# A minibinder against TsaE

The starting design was a helical minibinder of 63 residues, set against the tRNA threonylcarbamoyladenosine biosynthesis protein TsaE from Gammaproteobacteria. All structures and outcomes described here are a model's predictions, plausible but unverified by experiment.

Target sequence: MIEKQFFLADEAALLALAERLARLVDGTKGRYQAALTVYLLGELGAGKTTFSRGFIQALGHQGKVKSPTYTLVESYQLGAWQVHHFDLYRLADPEELEFMGIRDYLDSNTIILAEWPQRGAGVLPEPDLKIVIDYVDTSRSLTLGALTTRGRELLDKL

Starting binder sequence: SRRERRRRQHRQLWEFFREFKRLKAEGRYEEAERLRRRMERELGPNIDPKVREAYDRLERLFR

In silico complex, binder last:
Amino acid sequence: MIEKQFFLADEAALLALAERLARLVDGTKGRYQAALTVYLLGELGAGKTTFSRGFIQALGHQGKVKSPTYTLVESYQLGAWQVHHFDLYRLADPEELEFMGIRDYLDSNTIILAEWPQRGAGVLPEPDLKIVIDYVDTSRSLTLGALTTRGRELLDKL
Amino acid sequence: SRRERRRRQHRQLWEFFREFKRLKAEGRYEEAERLRRRMERELGPNIDPKVREAYDRLERLFR
Repeated sequence: MIEKQFFLADEAALLALAERLARLVDGTKGRYQAALTVYLLGELGAGKTTFSRGFIQALGHQGKVKSPTYTLVESYQLGAWQVHHFDLYRLADPEELEFMGIRDYLDSNTIILAEWPQRGAGVLPEPDLKIVIDYVDTSRSLTLGALTTRGRELLDKL
Repeated sequence: SRRERRRRQHRQLWEFFREFKRLKAEGRYEEAERLRRRMERELGPNIDPKVREAYDRLERLFR
């Protein structure tokens, strides 16, 4: 597994990194037949939703982005991209994702951002990128891991 | 749109699944059977073809 680690002094740095990734992803539109799947890991308040907001806003969303903790998924149509933001914190059974139609979320020009992905283990698609956000005093450390060739190509350019 | 209809039906299936699991865990099998029949009535006649597999899977899980 190939990884890069980023020290993020503040929220602005976290948002800037999310924007950089979003721009790289946007540059790949039309190249792939499968969804891009990104896992977001970290303790409550570590920055998963902030990263998701920066990413979604950088792709053109104008508005607030809240974690869909109770609805499990919020979907955004952003130009050619469809972004599905999952928060699986309250997921009781991974099979719920099957009945929610997860398989219909896996088309070309689709991006899955999954917070608390471990709750969906066995059903949620395997990630191209895994993001781990840790506290470092009042700052953050972000570890970005690439698990597929597609993920590695993005990581190499980030 | 068809995508909106499909997503609505998937949300309905998700809600049915959660309630089936709860009723079965509580031993309330007659209520679970009534819920299955309600699902057939409300979703069965107009189920989107792309939702059919999930619908059939849920119906099998009940048995």

The binder rested its first and third helices on a hydrophobic patch with an acidic rim. Its Leu13, Trp14, Phe17, Arg57, Leu58 and Leu61 gathered around target Phe99, and Trp14 also reached target Leu72 and Met100. At the rim, binder Arg6 formed a salt bridge with target Asp104, Lys21 with target Asp93, and Arg57 with target Glu95 and Glu98. Binder His10 and Arg11 made hydrogen bonds to the target's backbone. This design was the initial reference, meaning the best design so far, from which each new one was made and against which it was judged.

Design 1. Phe17Lys was expected to weaken binding severely. The binder's phenyl ring had lain against target Phe99 and alongside Asp93, Glu95 and Glu96, and with lysine the model found no reliable placement for the binder. A positive charge might seem suited to those acids, but it probably could not replace the ring's broad packing surface.

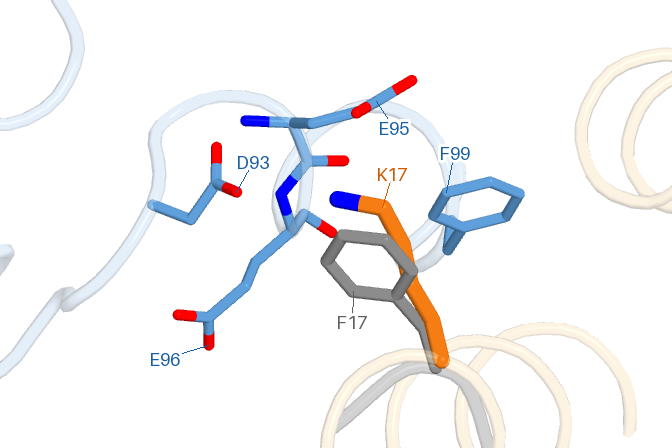
Phe17Lys laid onto the reference pose, with the old side chain in gray, the new one in orange, and target Asp93, Glu95, Glu96 and Phe99 in blue. These views use one predicted model apiece and draw its polar contacts as dashes; the text follows the consensus of the predictions, so the two can differ.

Design 2. The modelled interaction of the Arg7Ile variant kept about the strength of the reference. Arginine had only grazed target Ser75, Gln82, His84 and Tyr105, and isoleucine grazed the first two. Other contacts came and went along the helix, but position 7 seemed to contribute little in this setting. The change was not kept.

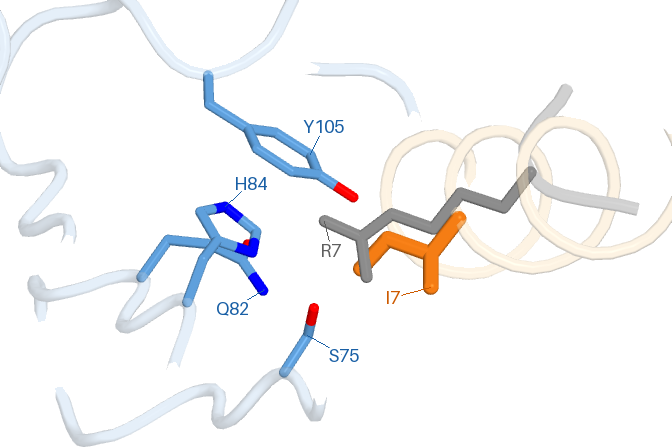
Arg7Ile beside target Ser75, Gln82, His84 and Tyr105.

Design 3. Lys21Glu likely made a far poorer binder than the reference. Lysine had formed a salt bridge with target Asp93, and the variant could not be docked with confidence. Reversing the charge presumably replaced an attraction with repulsion from the acidic rim.

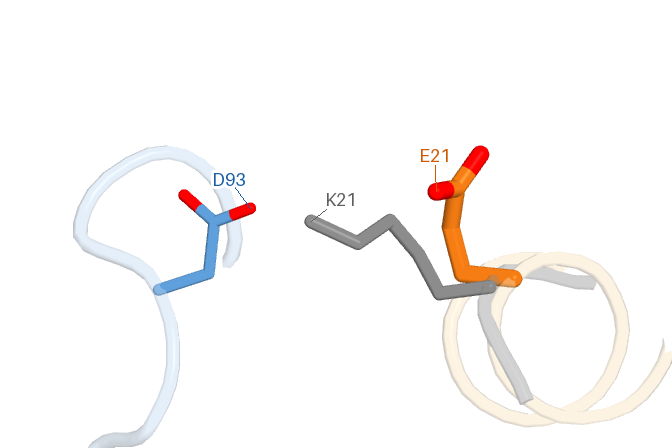
Lys21Glu superimposed on the reference pose, with target Asp93.

Design 4. By the model's reckoning, the variant carrying Arg11Met, Trp14Met and Arg57Lys was about as good a binder as the reference. Binder Met11 exchanged a hydrogen bond to the backbone of target Thr71 for packing on target Met100. Met14 covered the same target residues as tryptophan, without the hydrogen bond to Glu96, and Lys57 retained target Glu95 and Phe99 but lost Glu98. The effects were either small or offsetting, and the reference stood.

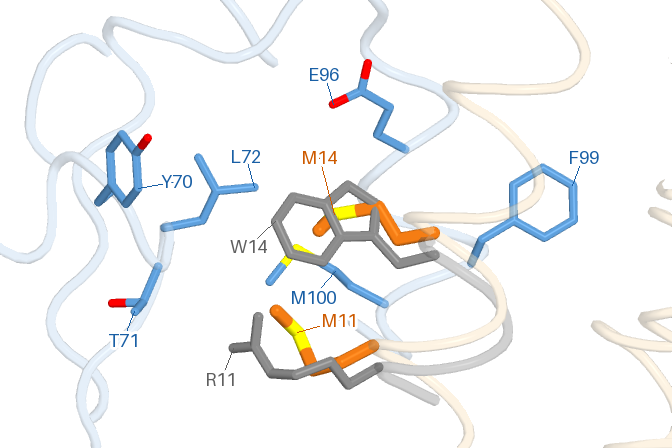
Trp14Met and Arg11Met among target Thr71, Leu72, Glu96, Phe99 and Met100.

Design 5. Arg7Glu was expected to leave binding much as it was. Glutamate only brushed target Ser75 and Gln82, while binder Arg11 and Phe17 lost touch with target Thr71 and Asp93, respectively. This charge reversal, unlike that at position 21, broke no salt bridge, which may explain why it was tolerated. It was not carried forward.

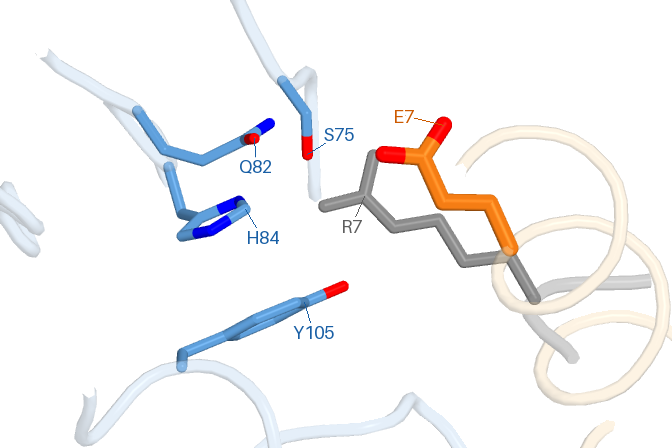
Arg7Glu near target Ser75, Gln82, His84 and Tyr105.

Design 6. With Trp14Ala and Arg57Lys, the predicted interaction held roughly the strength of the reference. Alanine still touched target Phe99 and Met100 but no longer reached Leu72 or Glu96, and lysine preserved the salt bridges to target Glu95 and Glu98. For all its contacts, the large indole ring appeared dispensable. The starting design remained the reference.

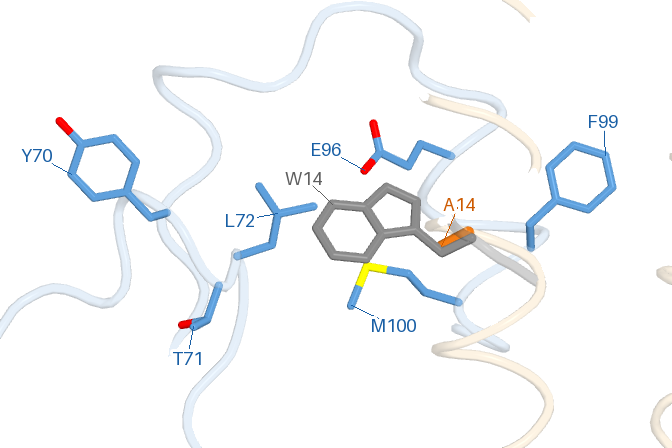
Trp14Ala with target Leu72, Glu96, Phe99 and Met100.

Design 7. Trp14Met, Phe17Tyr and Arg57Lys together likely made a better binder than the reference. Tyrosine preserved the ring's packing and added a hydrogen bond to target Asp93, a natural partner for a hydroxyl. Binder Met14 and Lys57 behaved as in design 4, while Arg7 gained a salt bridge to target Asp104 and packed against Tyr105. Tyrosine was a plausible source of the gain, though this design did not isolate it. All three changes entered the reference.

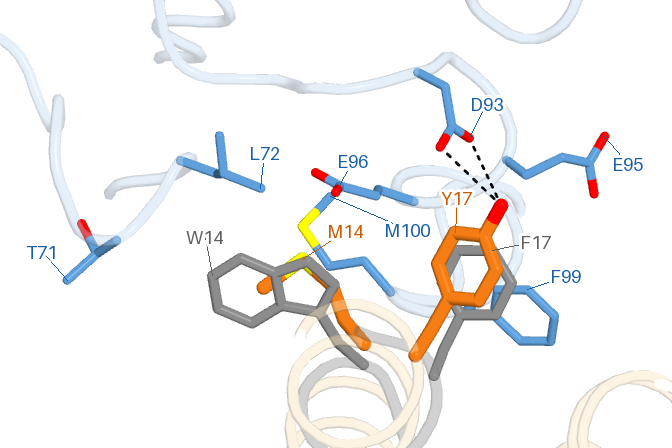
Trp14Met and Phe17Tyr with target Leu72, Asp93, Glu95, Glu96, Phe99 and Met100.

Design 8. The model judged the Arg11Met variant a stronger binder than the reference. The backbone hydrogen bond to target Thr71 again gave way to packing on target Met100, suggesting that a flexible nonpolar chain suited this edge of the patch. The same change had been part of the neutral design 4, which differed from this one only in having Phe17, so the comparison also supported a benefit from binder Tyr17. This design became the reference.

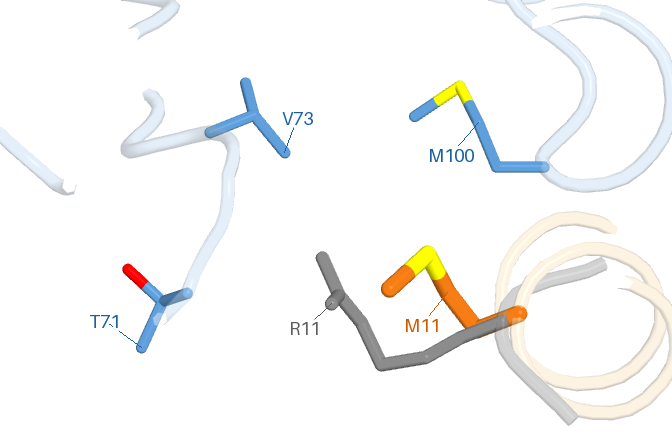
Arg11Met beside target Thr71, Val73 and Met100.

Design 9. His10Gly was predicted to weaken binding sharply. Histidine had hydrogen-bonded to the backbone of target Phe99 and Gly101 and lain against Met100 and Gly101. With glycine, no dependable binding mode emerged. Glycine offers no side chain and tends to loosen a helix, and either effect may have mattered in this sequence.

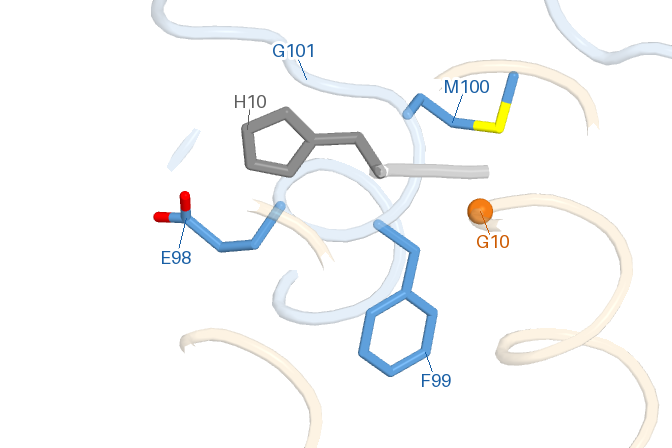
His10Gly with target Glu98, Phe99, Met100 and Gly101.

Design 10. The computed interaction of the variant with His10Gly, Met14Ala and Arg18Ala lost much strength against the reference. The changes removed histidine's backbone hydrogen bonds, most of methionine's packing surface and arginine's salt bridge to target Glu96, and the binder's position became uncertain. Because His10Gly alone had already been so costly, the part played by the alanines could not be judged.

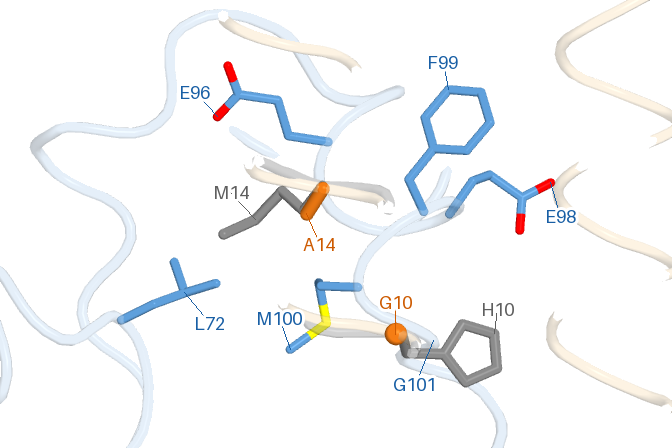
Met14Ala and His10Gly laid onto the reference pose, with target Leu72, Glu96, Phe99, Met100 and Gly101.

Design 11. Arg3Lys likely left the binder on par with the reference. Both side chains formed a salt bridge with target Asp107, so either positive group seemed adequate there. Arginine was retained.

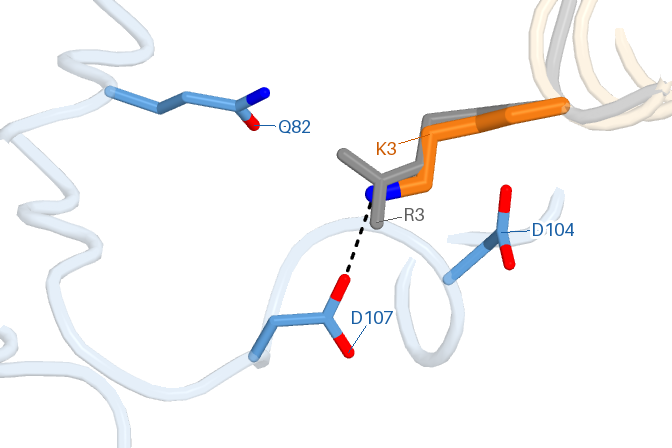
Arg3Lys near target Gln82, Asp104 and Asp107.

Design 12. By the model's estimate, the variant with His10Gly and Glu59Met was a much weaker binder than the reference. Binder Glu59, on the third helix, had made no lasting contact with the target, and the variant had no trustworthy docked structure. The result resembled that of His10Gly alone, and methionine evidently did not compensate.

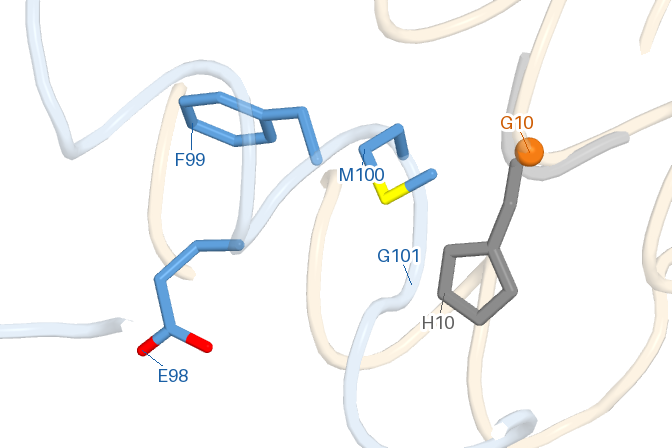
His10Gly superimposed on the reference pose, with target Glu98, Phe99, Met100 and Gly101.

Design 13. Arg3Gln with Arg18Asn was expected to weaken binding greatly. The arginines had paired with target Asp107 and Glu96, respectively, and the model could not settle on a placement without them. Neutral amides cannot form salt bridges, so lost attraction to the acidic rim was a reasonable explanation, although the cost could not be divided between the changes.

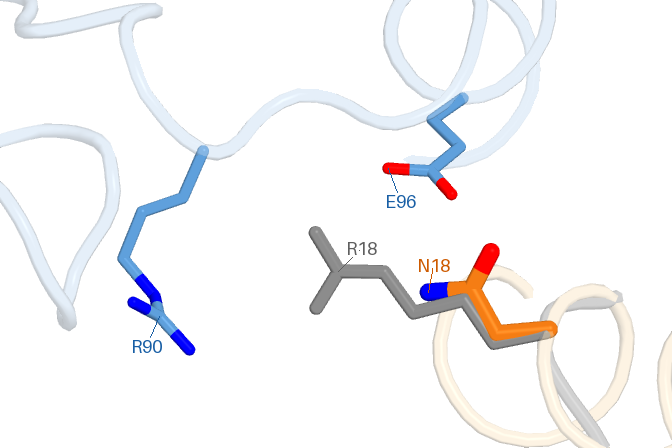
Arg18Asn laid onto the reference pose, with target Arg90 and Glu96.

Design 14. With His10Gly and Glu53Pro, the predicted interaction gained greatly in strength over the reference. Binder Gly10 only skimmed target Phe99 and Met100, and position 53, on the third helix, had no steady target contact before or after. Elsewhere, binder Met11 reached target Leu72 and binder Ala54 met target Phe99, which binder Met14 no longer touched. Only the proline separated this design from design 9, so it made the difference when Gly10 was present, though it was not tried alone. It may have adjusted the third helix and let the binder seat differently, but the contacts did not explain so large a gain. Both changes entered the reference.

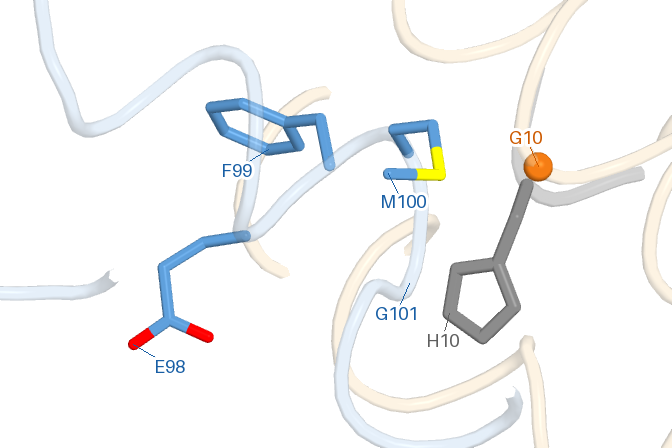
His10Gly beside target Glu98, Phe99, Met100 and Gly101.

Design 15. Arg7His with Tyr17Phe likely gave a far poorer binder than the reference. Once peripheral, binder Arg7 had by now engaged target Gln82, Asp104 and Tyr105, including a salt bridge to the aspartate, whereas histidine made only a hydrogen bond to Tyr105. Phenylalanine kept the ring's packing but lost the hydrogen bond to target Asp93. Binder Lys21 also lost a bridge to target Glu96, while binder Arg3 gained one to target Asp104. The lost polar contacts probably outweighed the new ones, but neither change could be singled out.

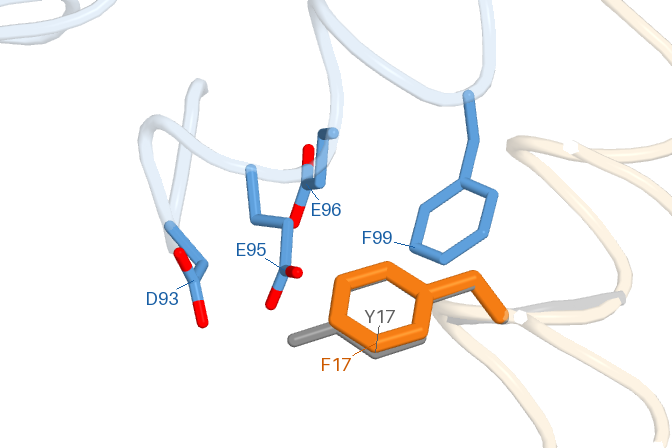
Tyr17Phe with target Asp93, Glu95, Glu96 and Phe99.

Design 16. The model rated the variant with Leu13Phe, Ala54Tyr and Leu58Val a much weaker binder than the reference. All three original side chains had rested against target Phe99, and the variant yielded no convincing complex. Two added rings may have crowded the pocket, or the shorter valine, which is less suited to helices, may have undermined its wall.

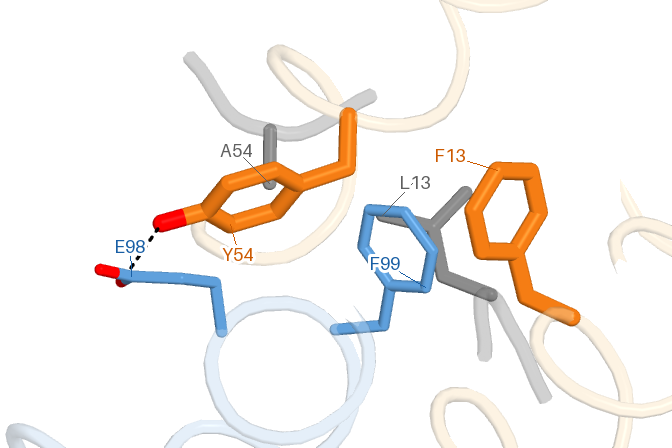
Ala54Tyr and Leu13Phe superimposed on the reference pose, with target Glu98 and Phe99.

Design 14 was the best overall, with a confidently modelled interface and much stronger predicted binding than the start. It carried His10Gly, Arg11Met, Trp14Met, Phe17Tyr, Glu53Pro and Arg57Lys.

Final binder sequence: SRRERRRRQGMQLMEFYREFKRLKAEGRYEEAERLRRRMERELGPNIDPKVRPAYDKLERLFR

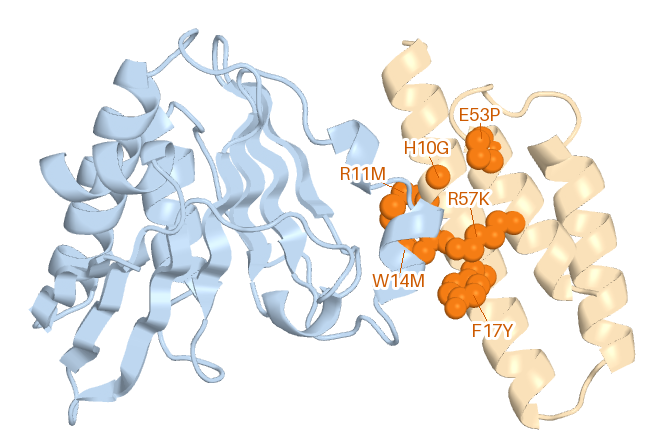
The whole final complex, with the target in pale blue, the binder in pale orange and the side chains that differ from the start as orange spheres.

The predictions favored a binder that enclosed target Phe99 in a nonpolar pocket, here formed by its Leu13, Tyr17, Ala54, Leu58, Leu61 and the chain of Lys57. Methionines at binder positions 11 and 14 extended the cover to target Leu72 and Met100, although position 14 had tolerated very different sizes early on. Position 17 did best with an aromatic ring bearing a hydroxyl for target Asp93.

Around this core they favored positive side chains, with binder position 3 facing target Asp107, 6 and 7 facing Asp104, 18 and 21 facing Glu96 and Asp93, and 57 facing Glu95. Lysine or arginine appeared to serve at 3 and 57. The changes to avoid were lysine at 17, an acid at 21, neutral residues at both 3 and 18, His7 combined with Phe17, and bulky rings at 13 and 54 combined with Val58. Glycine at binder position 10 was favored only together with proline at 53, and without that partner the predictions preferred histidine.